# Designing a minibinder for D,D-heptose 1,7-bisphosphate phosphatase

A tyrosine, the first of two in a row, sits on a strand of D,D-heptose 1,7-bisphosphate phosphatase from the Parcubacteria group, near helices rich in charged residues. This protein is the target for a 63-residue minibinder.

The target sequence, possibly one domain of the protein: MADKALFLDRDGIICKPLPRGEYLVRWDQFAFQDGIRDLAEFAKRKGYRVIVATNQSQVARGLLSRGNLADIHDKMSQGLPGLLDGVYYCPHADEDDCECRKPKPGLLARAASDLGIDLTQSFFVGDSFKDVNAGTAAGCITIFLHNEYNREEFEKCRPHYVVRNLGEVKKILF

The starting binder: MEKYRFSFEGFEIEFLNPRSLEEVVEIMNKIQIEAEEKYGLPGKPLTKEELREILKKQRKKKQ

Every structure and binding effect here is computed, and none is an experimental measurement. Each candidate makes one substitution in the reference, meaning the best design so far. The first reference is the starting binder, which cannot be placed reliably on the target.

1. What does R19L do in a binder loop? It is disfavored by the calculation. Leucine replaces a positive charge with a hydrophobic group, but neither version has a dependable placement, so no contact explains the result.

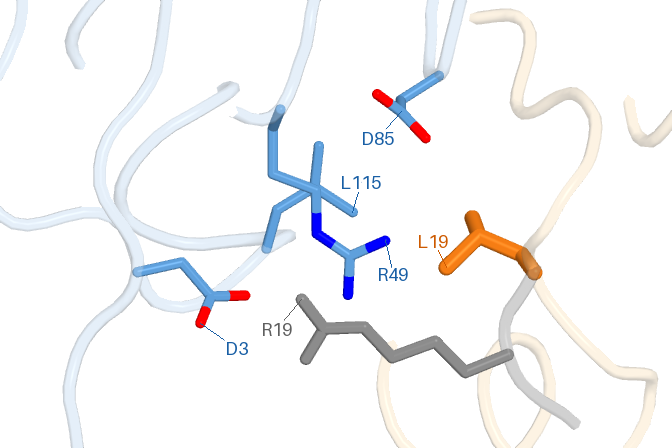
R19L with target D3, R49, D85 and L115, showing the old side chain in gray, the new one in orange and target residues in blue. Here and below, any dashes link polar atoms that lie close in one sampled model; the description keeps to bonds found in a majority of the models.

2. How does F11L fare on the binder's second strand? Predicted affinity falls. The binding geometry remains uncertain, though the smaller leucine may lack useful surface that the aromatic ring supplies.

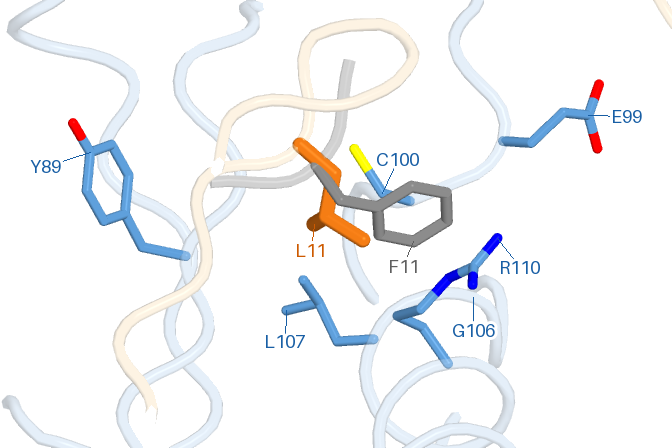
F11L with target Y89, E99, C100, G106, L107 and R110.

3. What about E12M, one position along? The prediction is essentially unchanged, and the reference stays. There are no trustworthy contacts to compare, but the negative charge seems dispensable at this stage.

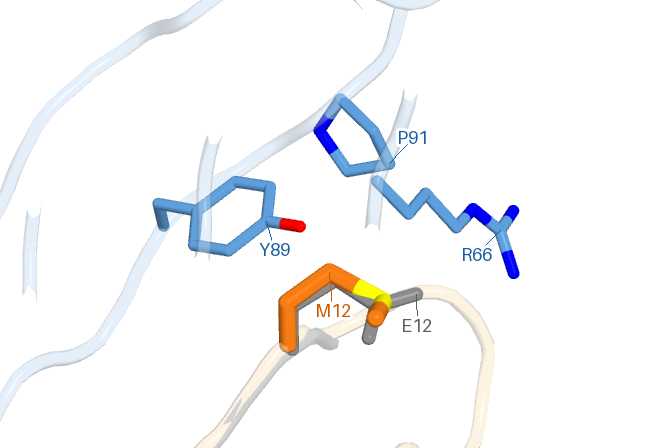
E12M with target R66, Y89 and P91.

4. Does the larger ring of F11W suit the binder? It is expected to hurt. With both leucine and tryptophan trailing phenylalanine, size and shape may matter here, although the complex is too uncertain to show how.

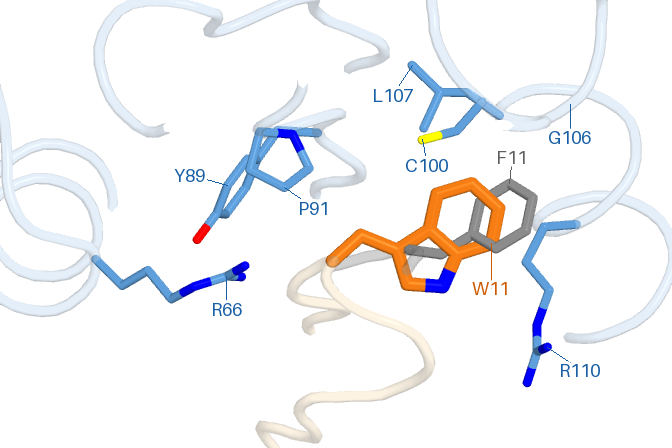
F11W with target residues including Y89, P91, L107 and R110.

5. What happens with K30Y in the binder's first helix? It is computed to be unfavorable. A flexible, positive side chain becomes a bulky aromatic one, and with the binder still unplaced, the cause remains open.

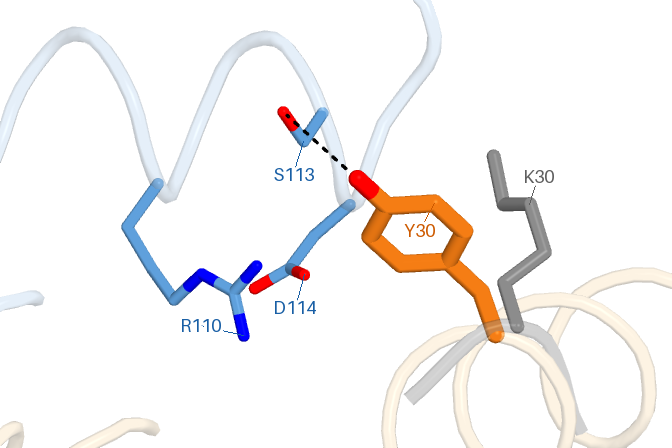
K30Y with target R110, S113 and D114.

6. Does shortening an acid with E12D matter? Yes, predicted affinity falls, again without a reliable interface. Since methionine is tolerated here, aspartate's short reach or poor fit to strands is a likelier cause than charge.

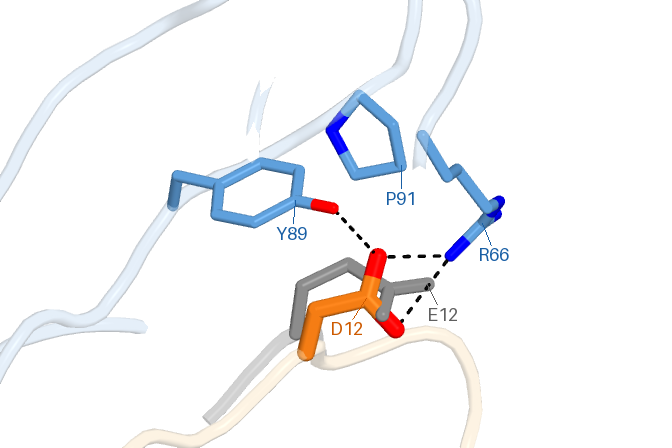
E12D with target R66, Y89 and P91.

7. How does L16V affect the binder's second strand? It is favored by the calculation and joins the reference. The binder now takes a well-defined position, with V16 resting against target L84 and D85 and forming a backbone hydrogen bond with D85. Valine branches close to the backbone and suits strands, so it may steady the pairing with the target.

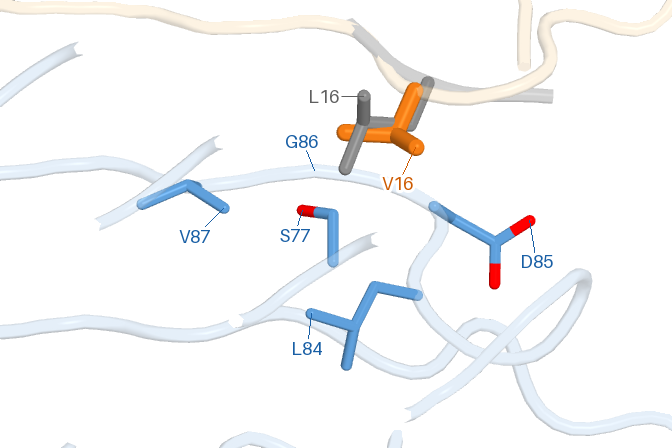
L16V with target S77, L84, D85, G86 and V87.

8. What does F15I do next door? Predicted affinity rises, and the substitution is carried forward. Phenylalanine lies against target D114 and L115, whereas isoleucine meets target Y88 and L115. Elsewhere, binder R5 gains a hydrogen bond to the backbone of target A70, while binder K62 loses a salt bridge to target D74. A strand-friendly hydrophobic residue against the tyrosine plausibly accounts for the gain.

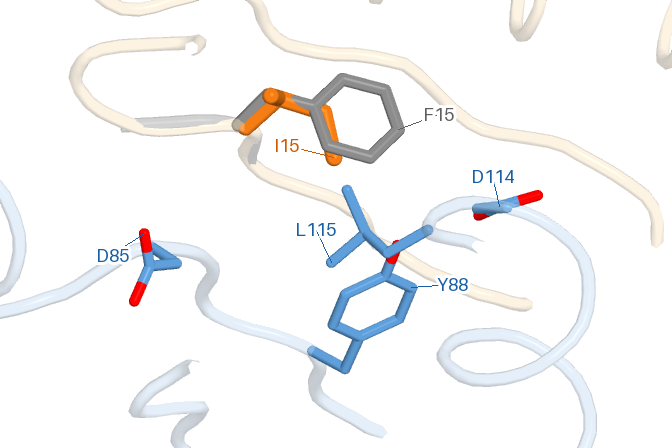
F15I with target D85, Y88, D114 and L115.

9. And I15H, at the same position? It is strongly disfavored by the calculation. Isoleucine's contacts with target Y88 and L115 give way to a complex that can no longer be modelled reliably. A polar ring probably suits this hydrophobic patch poorly.

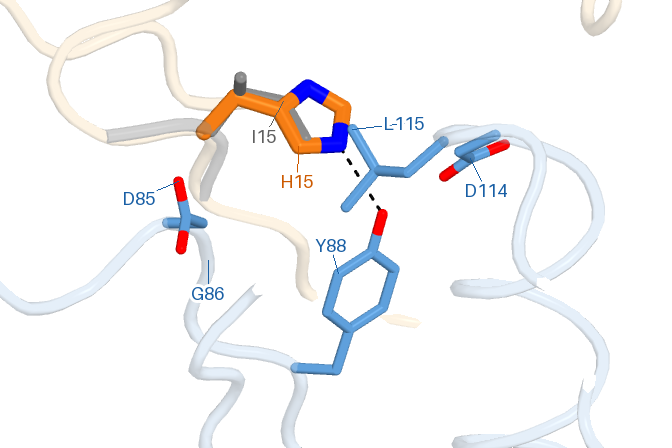
I15H with target D85, G86, Y88, D114 and L115.

10. What if V16L restores the original leucine? Predicted affinity falls sharply. Leucine keeps the backbone bond and contact with target D85 and also touches target L84, whose backbone gains a hydrogen bond from binder N17. However, binder M1 loses target Q78, and binder K3 loses its bond to the backbone of target H73. The local contacts do not explain the drop, which may reflect a shift in how the strands sit.

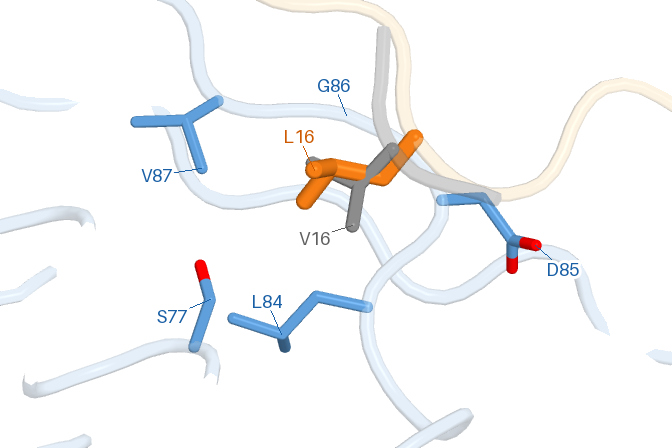
V16L with target S77, L84, D85, G86 and V87.

11. How does K3Y fare on the binder's first strand? It is expected to hurt. Lysine forms a salt bridge with target D74 and hydrogen bonds with target S77 and the H73 backbone. Tyrosine instead leans on D74 and S77 and bonds to the D74 backbone, apparently a poor exchange for a positive charge beside an acid.

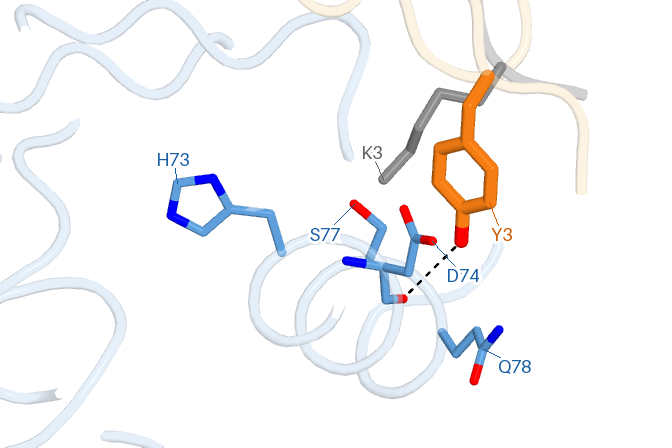
K3Y with target H73, D74, S77 and Q78.

12. What comes of removing a charge with E14Q? It is computed to be highly unfavorable. Binder E14 sits near the like charge of target D74, and glutamine turns that into a hydrogen bond while keeping the backbone bond to target V87. Packing against V87 disappears, though, and binder K3 loses its bond to target H73 as it settles against D74. These small changes do not readily explain so large a penalty.

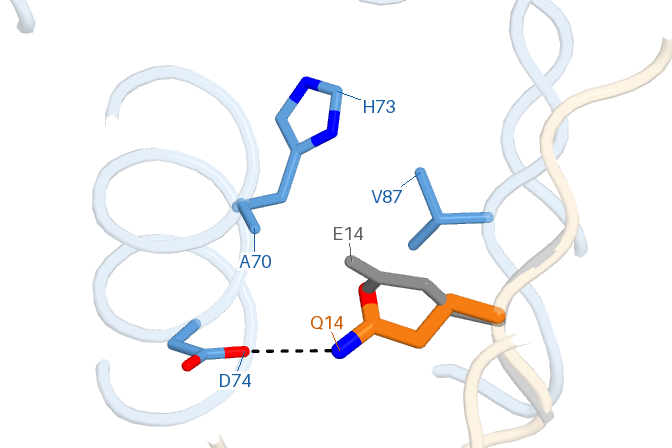
E14Q with target A70, H73, D74 and V87.

13. Does M1S, at the tip of the binder chain, make a difference? Predicted affinity falls. Methionine lies along target S77 and Q78, while serine makes no lasting contact, and binder R5 also loses its packing and hydrogen bond with target A70. The longer side chain may hold this end against the target helix.

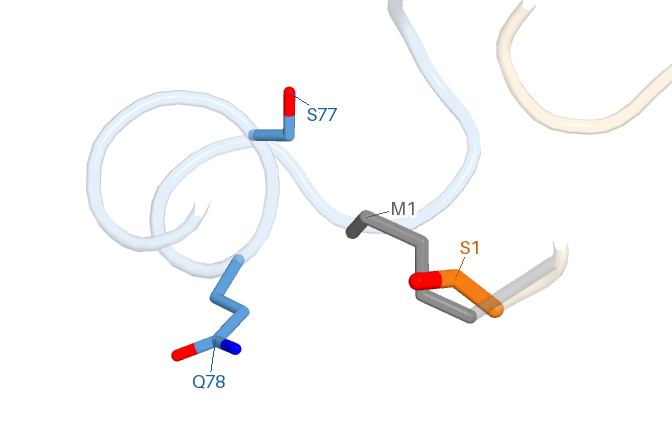
M1S with target S77 and Q78.

14. What does a ring do in E12H? It is computed to be about neutral and is not kept. Histidine preserves the backbone bond to target Y89 and the contacts with Y89 and P91. It trades a salt bridge with target R66 for packing there and another hydrogen bond to Y89, while binder E23 picks up target L115. The gains and the loss seem to cancel.

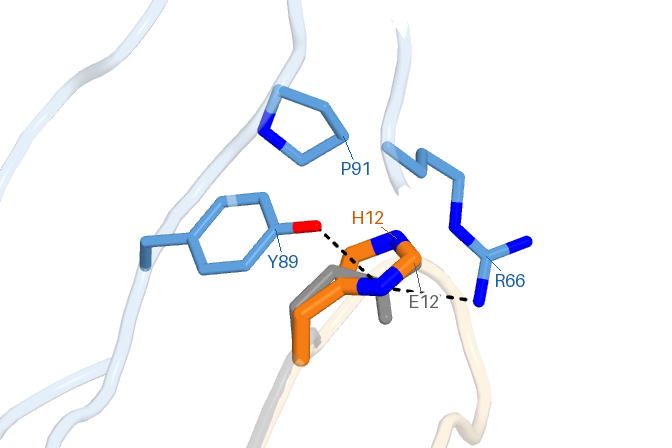
E12H with target R66, Y89 and P91.

15. How does I31H play out in the binder's first helix? Predicted affinity rises sharply, making this candidate the reference. Isoleucine only grazes target R110, whereas histidine sits against target D114 and hydrogen-bonds to it. Giving that carboxylate a polar partner is the likely benefit.

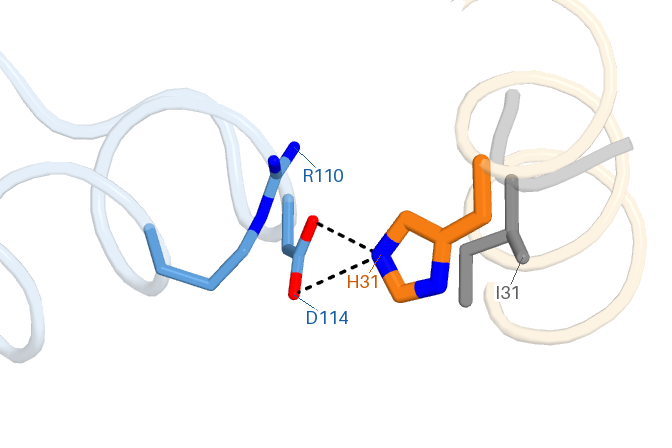
I31H with target R110 and D114.

16. What follows from H31L at that position? It is disfavored by the calculation, so histidine stays. Leucine cannot form the side-chain hydrogen bond and merely brushes target R110 and D114. Both hydrophobic residues trail histidine, which supports a role for the polar contact.

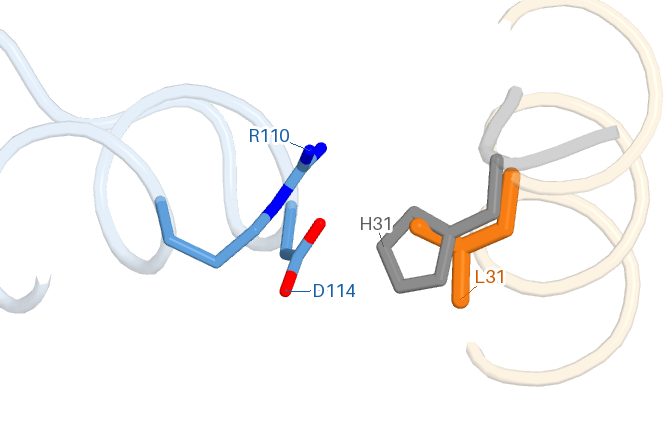
H31L with target R110 and D114.

The best design is candidate 15, which carries F15I/L16V/I31H. The calculation strongly favors it over the start and gives it a confidently modelled interface.

Its sequence: MEKYRFSFEGFEIEIVNPRSLEEVVEIMNKHQIEAEEKYGLPGKPLTKEELREILKKQRKKKQ

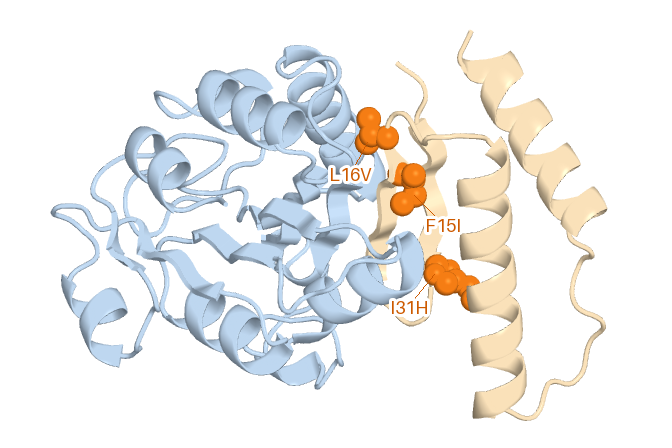
The final complex, with the target in pale blue, the binder in pale orange and the F15I/L16V/I31H side chains as orange spheres.

What does this target want from a binder? The predictions favor a strand that pairs with its own, through backbone bonds from binder E12, E14 and V16 to target Y89, V87 and D85, respectively. Along that binder strand, they favor valine at 16, glutamate at 14, and isoleucine at 15, which joins I13 against target Y88. Phenylalanine is preferred at 11, where it nestles among target E99, C100, G106, L107 and R110. Position 12 is more forgiving, accepting methionine or histidine.

On one flank, the predictions favor binder M1 against target S77 and Q78, and a positive K3 beside target D74. On the other, they favor a hydrogen-bonding histidine at 31 facing target D114, and lysine at 30, which reaches the backbone of target S113.

The binder changes expected to hurt most are histidine at 15, leucine at 16 and glutamine at 14, even though the last removes an apparent repulsion. The predictions also argue against leucine or tryptophan at 11, aspartate at 12, serine at 1, tyrosine at 3 or 30, an aliphatic residue at 31, and leucine in place of R19, which forms a salt bridge with target D3 in the final model.